Student: This site on a YdhG-like domain-containing protein mixes a small hydrophobic patch with loops carrying both acidic and basic side chains. How does an antibody Fv match such varied chemistry?

The target sequence is: MTNRSAEVDAFMAALDHPRAALVQQIRLAILTAEPKVTERIKWNAPSFCRDGVDRVTFNLRPADRVHLIFHRGSTARQDPAPFHFEDSTGLLVKITEERGQVTFFDADAVRAGKASLLALVHAWIRA

The starting design is: VH: EVQLVQSGAEVKKPGESLKISCKGSGYTFIKRNIGWVRQMPGKGLEWMGMINPAISKTYYSEKFKVQVTISADKSISTAYLQWSSLKASDTAMYYCARGKGSGFSALAYWGQGTLVTVSS VL: DIVMTQTPLSLSVTPGQPASISCRSSQSVEYDEGKYALHWYLQKPGQSPQLLIYEASKRASGVPDRFSGSGSGTDFTLKISRVEAEDVGVYYCMQSYEETLTFGQGTKVEIK

Computed backbone of the complex, before any changes:
Amino acid sequence: MTNRSAEVDAFMAALDHPRAALVQQIRLAILTAEPKVTERIKWNAPSFCRDGVDRVTFNLRPADRVHLIFHRGSTARQDPAPFHFEDSTGLLVKITEERGQVTFFDADAVRAGKASLLALVHAWIRA
Amino acid sequence: EVQLVQSGAEVKKPGESLKISCKGSGYTFIKRNIGWVRQMPGKGLEWMGMINPAISKTYYSEKFKVQVTISADKSISTAYLQWSSLKASDTAMYYCARGKGSGFSALAYWGQGTLVTVSS
Amino acid sequence: DIVMTQTPLSLSVTPGQPASISCRSSQSVEYDEGKYALHWYLQKPGQSPQLLIYEASKRASGVPDRFSGSGSGTDFTLKISRVEAEDVGVYYCMQSYEETLTFGQGTKVEIK
Repeated sequence: MTNRSAEVDAFMAALDHPRAALVQQIRLAILTAEPKVTERIKWNAPSFCRDGVDRVTFNLRPADRVHLIFHRGSTARQDPAPFHFEDSTGLLVKITEERGQVTFFDADAVRAGKASLLALVHAWIRA
Repeated sequence: EVQLVQSGAEVKKPGESLKISCKGSGYTFIKRNIGWVRQMPGKGLEWMGMINPAISKTYYSEKFKVQVTISADKSISTAYLQWSSLKASDTAMYYCARGKGSGFSALAYWGQGTLVTVSS
Repeated sequence: DIVMTQTPLSLSVTPGQPASISCRSSQSVEYDEGKYALHWYLQKPGQSPQLLIYEASKRASGVPDRFSGSGSGTDFTLKISRVEAEDVGVYYCMQSYEETLTFGQGTKVEIK
């Protein structure tokens, strides 16, 4: 796949996290589902970018789960209109109108929620 | 057992370059970040920055970002702290430290320190 | 950078008496519900720093149970229930919440 980064591959190969295998599974699923998404390392975690802006980033600090932060990046936005997003999947727990999170505690949760996660990512990065 | 062994004490003159080292053993070197901490004589601890050796990605305290270079050679499990031009104010004890976990975590393992003295 | 403020900066304690050190951060260091990127270190005279408490309240391996940590949000406390001669040194809090880590100024603990 052409959107896979050697930097993120090296990061994942060295990652010492109890959920590393699940993180890798989700990472590859997102890259496969979204060919125009690029990836990099931000905040010491894999981050998925659309049009050069980080939109979905793993949070690897919690050891007992797979944790994803949905956001609109740290770069100044030029859009003056209020951001509005409705989650049809039920996975997104809002933090603010522009930030949300998704949590999977184990492999069973990932298996059950992966299709919904990919649908959420697809909708989120286009909003 | 995790060990961080630092290079020996240095006596330098202002304007000279210096590169000090921290060799990690007892763990897989690329699986943990290594940080550097400065302690000026009689003063407290100051975090300078750290490196993820797997990808050579560095994180710096804003205070030290342009003053030092942090690097690593993963083939010999060694992290480095480097000055291109030392000042008398660089006289301090320098510690390397490894996090307890991955990423940004408590600094659980510490080297023995490297005393750097910069004087005319 | 997150500023870490310790009080007191110096403490003189009679052996066997308790000691308490406060650390305040300039912003929350809560990285997850009830989990804090706040840690405590002791530097004994002539030694490298050693980790005492991590994530606000978890005792590092080999640390005596007379050391305890507590707090939340921006306010954290290290307590020594009965100070011993070997506890002399400088105590530091440190945050690892952001990509830049910062220490408090240190609290020097001496035996009276």

Tutor: We can follow mutations in turn, each design made from the running best and compared with it. All the complexes are modeled, so structures and outcomes alike are predictions, not measurements. H: and L: mark the antibody's heavy and light chains, target residues have no prefix, and numbering is sequential along each chain.

Student: What does H:I55F+H:Y59V do?

Tutor: It is predicted to destabilize the complex greatly. H:I55, in CDR-H2, nestles against E7, A10, F11 and I41, while H:Y59 only grazes I41 and N44. The mutant cannot be placed reliably. A phenyl ring may be too bulky for that patch, but either mutation could be responsible.

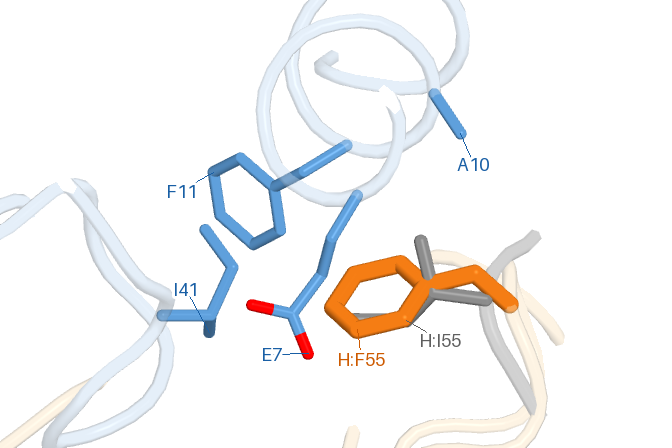
H:I55F beside E7, A10, F11 and I41, with the old side chain gray, the new one orange and target residues blue. In every panel, a dashed line is a polar contact in that particular model; the text goes by what most predictions agree on, which may be fewer bonds.

Student: And H:I55R+L:Y97W?

Tutor: Predicted binding is far weaker, again without a dependable structure. Arginine brings charge to a largely nonpolar patch, a plausible penalty. However, tryptophan also enlarges a CDR-L3 residue whose backbone hydrogen-bonds to R61, so the blame cannot be assigned.

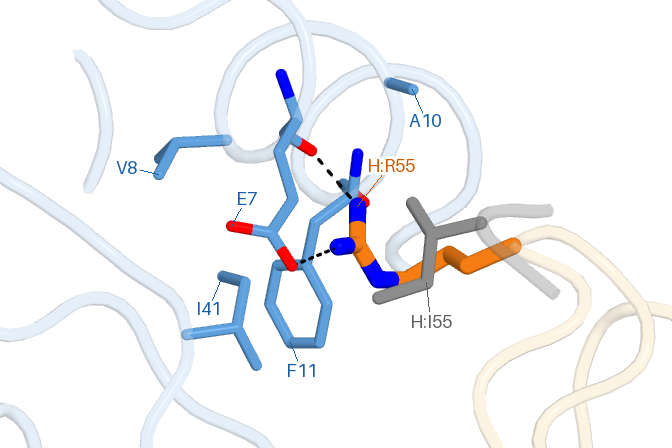
H:I55R with E7, V8, A10, F11 and I41.

Student: What about L:Y31E?

Tutor: This is predicted to destabilize the complex severely. In CDR-L1, L:Y31 lies against R61. Glutamate might seem a natural partner for arginine, yet no convincing arrangement emerges. The ring probably offers a broad packing surface that charge alone cannot replace.

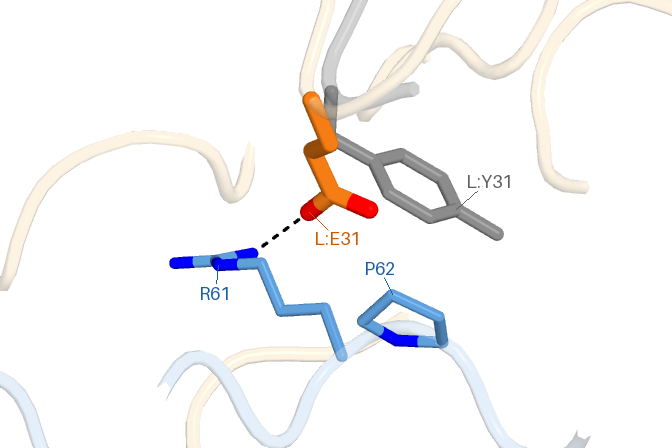
L:Y31E with R61 and P62.

Student: How does H:R32H+L:Y97G fare?

Tutor: Predicted binding is about the same, and the starting design remains the running best. The salt bridge from H:R32 in CDR-H1 to D16 fades to a glancing contact, as does the backbone hydrogen bond from L:Y97 to R61. Neither appears indispensable here, although the mutations could offset each other.

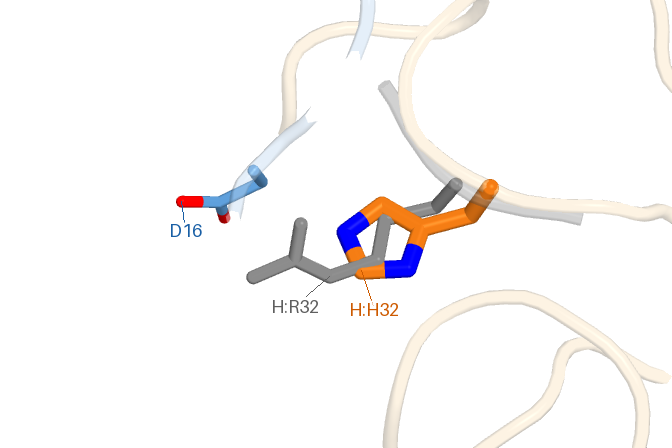
H:R32H with D16.

Student: What happens with L:A37D?

Tutor: It is predicted to stabilize the complex, and this design becomes the running best. The CDR-L1 alanine has no persistent target contact, whereas aspartate forms a salt bridge with R61. That pairing apparently outweighs losing the H:N52 hydrogen bond to N44 and the packing of H:F104 against W43. R61 gains an acidic partner while keeping its tyrosine neighbor.

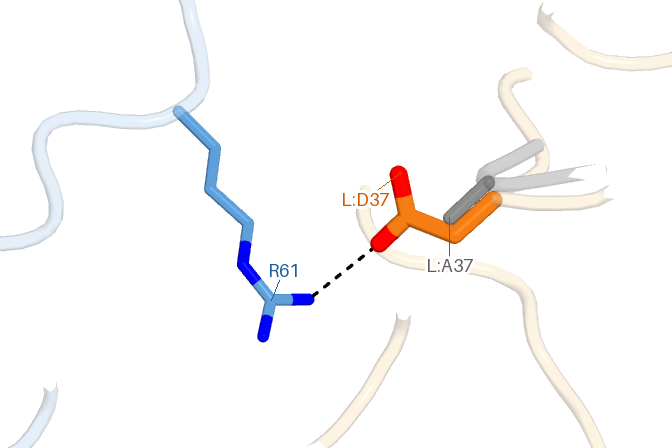
L:A37D with R61.

Student: And L:D32E?

Tutor: Predicted binding is essentially unchanged, so the mutation is not kept. In CDR-L1, L:D32 forms a salt bridge with R65, while the longer glutamate merely brushes P62. The L:Y97 backbone bond to R61 also disappears. The contacts do not explain why these losses cost so little.

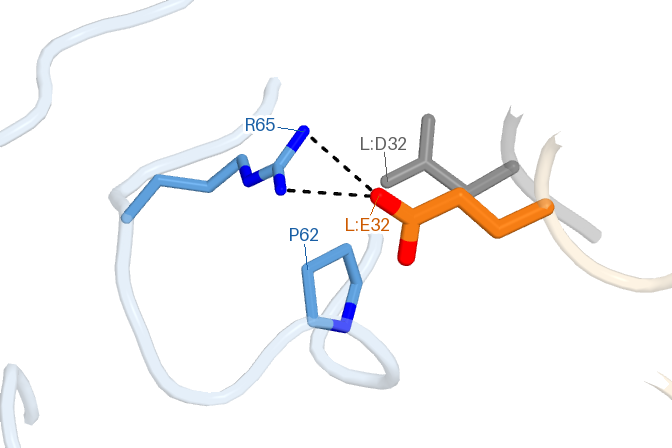
L:D32E with P62 and R65.

Student: What comes of H:R32Y+L:Y97F?

Tutor: Much weaker predicted binding, with no trustworthy placement. Tyrosine cannot reproduce the salt bridge to D16, and phenylalanine removes the hydroxyl from a residue that bonds to R61 through its backbone. Since the design with H:H32 holds up, lost charge alone is a poor explanation. Tyrosine's bulk may matter, but its effect is not isolated.

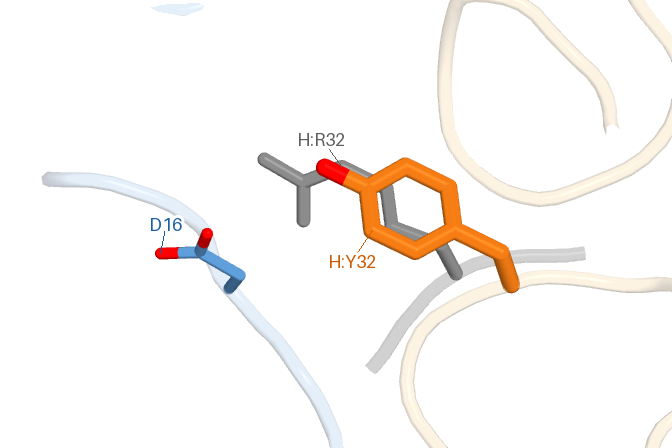
H:R32Y with D16.

Student: What about H:G99P+H:G101Q?

Tutor: Predicted binding is stronger, and both mutations join the running best. Neither CDR-H3 position touches the target consistently, before or after. Elsewhere, L:E99 gains a hydrogen bond to the N44 backbone, and L:Y97 loses its bond to R61. Replacing flexible glycines may steady the loop, though that is only an inference.

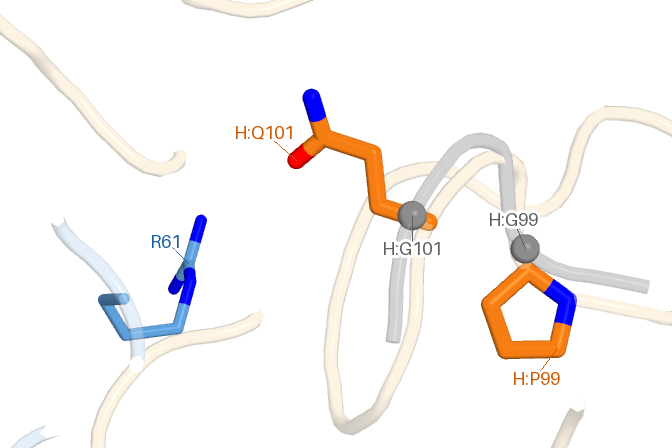
H:G99P+H:G101Q with R61.

Student: How does H:F104L compare?

Tutor: It is predicted to destabilize the complex, so phenylalanine stays. This CDR-H3 ring only skims N44 and R61, while leucine packs against N44. The backbones of L:Y31 and L:Y97 gain hydrogen bonds to N59 and R61 respectively, and L:E99 loses its bond to N44. These contacts do not readily explain the decline; perhaps the ring supports the loop's shape.

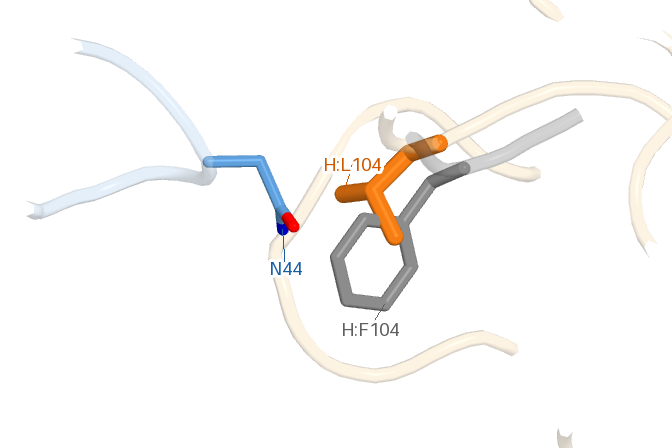
H:F104L with N44.

Student: And H:N33P+H:S102Y?

Tutor: The pair is predicted to stabilize the complex and is carried forward. In CDR-H3, H:S102 scarcely reaches D16 and N44. Tyrosine spreads across L15, D16, H17 and L60, hydrogen-bonding to H17 and the L60 backbone. A ring with a polar tip suits such a mixed surface. In CDR-H1, proline gives up the asparagine's faint contact with N44. Tyrosine makes the visible gains, but proline could contribute by shaping its loop.

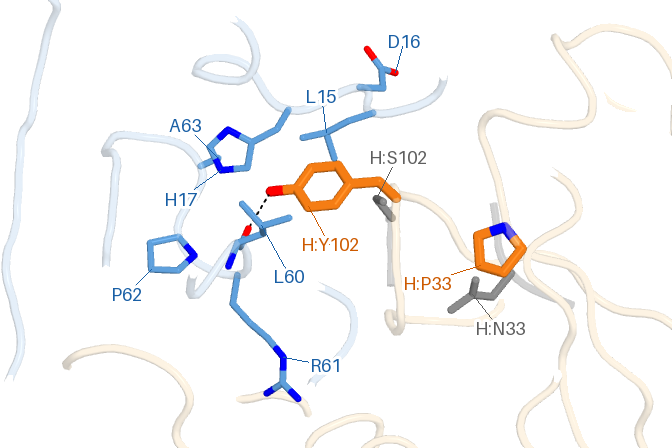
H:N33P+H:S102Y with target residues including L15, D16, H17 and L60.

Student: What does L:E33D do?

Tutor: Predicted binding is far weaker. The CDR-L1 glutamate has no lasting target contact, while aspartate lightly touches N59, R61 and P62. The interface rearranges: the L:D32 salt bridge to R65 and the L:E99 bond to N44 vanish, while new contacts include H:K31 against D16 and an H:K57 hydrogen bond to the I41 backbone. Shortening this side chain may shift how the whole antibody sits.

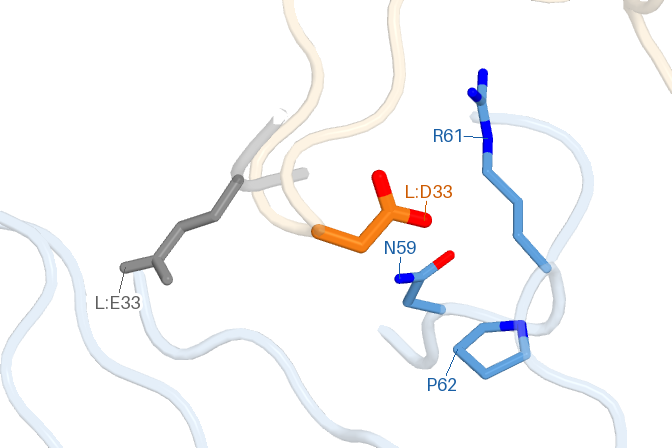
L:E33D with N59, R61 and P62, the old binder superimposed on the new pose.

Student: What about L:Y97D?

Tutor: Predicted binding is stronger, making this the running best. Tyrosine's backbone bond to R61, present again in the preceding running best, is lost, and aspartate makes no regular target contact. Instead, L:D37 now packs against R61 and L:E98 against W43. The benefit seems indirect, perhaps from letting neighbors settle or adding negative charge near R61.

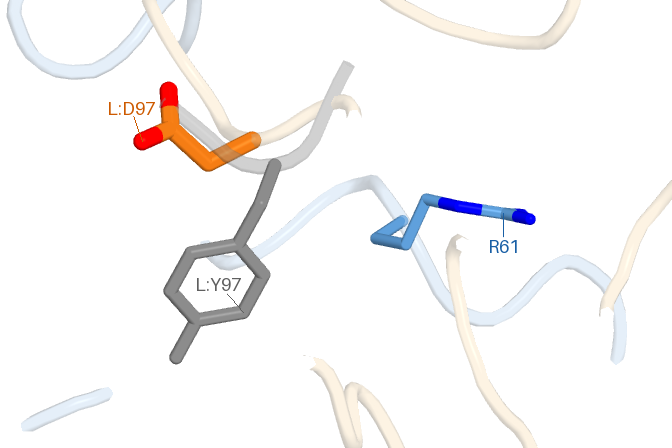
L:Y97D with R61.

Student: How does H:R32Y+H:P33W turn out?

Tutor: It is predicted to destabilize the complex sharply, leaving the bound geometry uncertain. The arginine that pairs with D16 is gone, and a large indole replaces a proline with no sustained target contact. Adjacent aromatics may crowd CDR-H1. Both designs containing H:R32Y fare badly, but each carries another mutation.

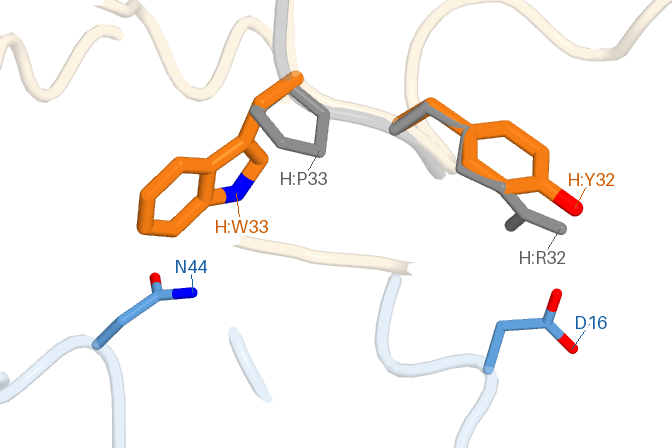
H:R32Y+H:P33W with D16 and N44, the variant superimposed on the earlier design's pose.

Student: And L:D32E on the present running best?

Tutor: This time predicted binding is much weaker. Glutamate keeps the R65 salt bridge, no longer sits close to the like-charged D64, and packs against H67. The heavy chain even gains hydrogen bonds to N44 and I41. But L:E55, in CDR-L2, loses its salt bridge to R61, which may be the costly change. A mutation tolerated in one background need not be tolerated in another.

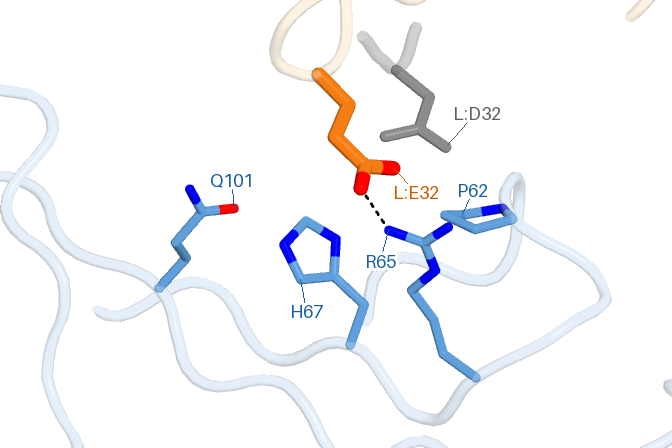
L:D32E with P62, R65, H67 and Q101.

Student: What happens with H:Y102Q+L:E98K?

Tutor: The pair is predicted to destabilize the complex and is dropped. Glutamine trades tyrosine's hold on H17 and L60 for packing against L15 and hydrogen bonds to the A14 and D16 backbones. Lysine reverses a CDR-L3 charge and loses the contact with W43. H:Y59 and H:F104 also lose interactions with N44, and L:D37 its packing against R61. Either mutation could drive the decline.

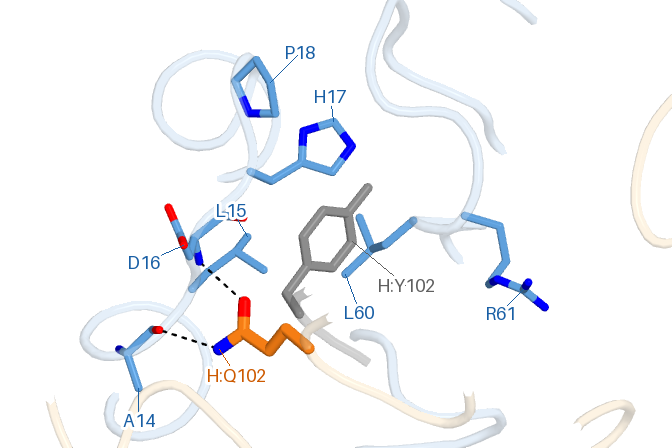
H:Y102Q with target residues including A14, L15, D16, H17 and L60.

Student: And L:Y31N?

Tutor: Predicted binding is far weaker, and no reliable complex emerges. Asparagine removes the ring that rests against R61. Since acidic and neutral replacements both do badly as single mutations, the likeliest reason is the loss of tyrosine's broad aromatic face.

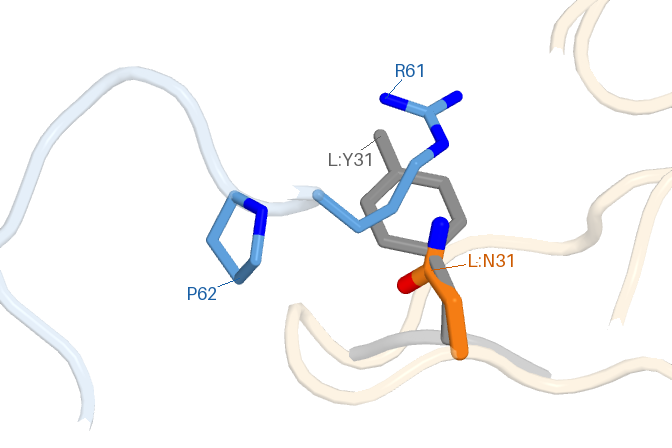
L:Y31N with R61 and P62, the variant superimposed on the earlier design's pose.

Student: Which design is best overall?

Tutor: The one carrying H:N33P+H:G99P+H:G101Q+H:S102Y+L:A37D+L:Y97D. Its predicted binding is far stronger than the starting design's, with moderate confidence in the modeled interface.

Its sequence is: VH: EVQLVQSGAEVKKPGESLKISCKGSGYTFIKRPIGWVRQMPGKGLEWMGMINPAISKTYYSEKFKVQVTISADKSISTAYLQWSSLKASDTAMYYCARPKQYGFSALAYWGQGTLVTVSS VL: DIVMTQTPLSLSVTPGQPASISCRSSQSVEYDEGKYDLHWYLQKPGQSPQLLIYEASKRASGVPDRFSGSGSGTDFTLKISRVEAEDVGVYYCMQSDEETLTFGQGTKVEIK

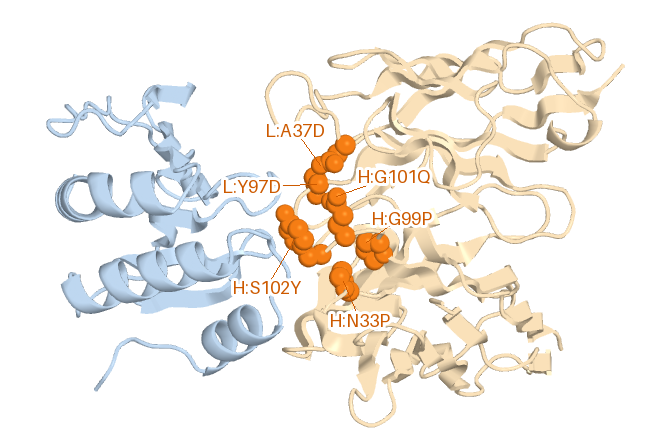
The whole final complex, with the target pale blue, the binder pale orange and side chains that differ from the start as orange spheres.

Student: So what does this target want from a binder?

Tutor: The predictions favor surrounding R61 with an aromatic ring at L:Y31 and carboxylates at L:D37 and L:E55. On the heavy chain, they favor aliphatic H:I55 against A10, F11 and I41, and the ring and hydroxyl of H:Y102 at H17 and L60, though neither position is varied alone. Around these, H:R32 pairs with D16, L:D32 pairs with R65, aromatic H:Y59 and H:F104 meet N44, and L:E98 and L:E99 lie against W43. They also favor L:D97, and H:P99 together with H:Q101, apparently for indirect support.

The predictions argue against stripping the ring from L:Y31 or H:F104, and against changing the length of the acids L:D32 and L:E33 in the developed interface. More tentatively, they disfavor extra bulk or charge at H:I55 and large aromatics at H:R32 and H:P33.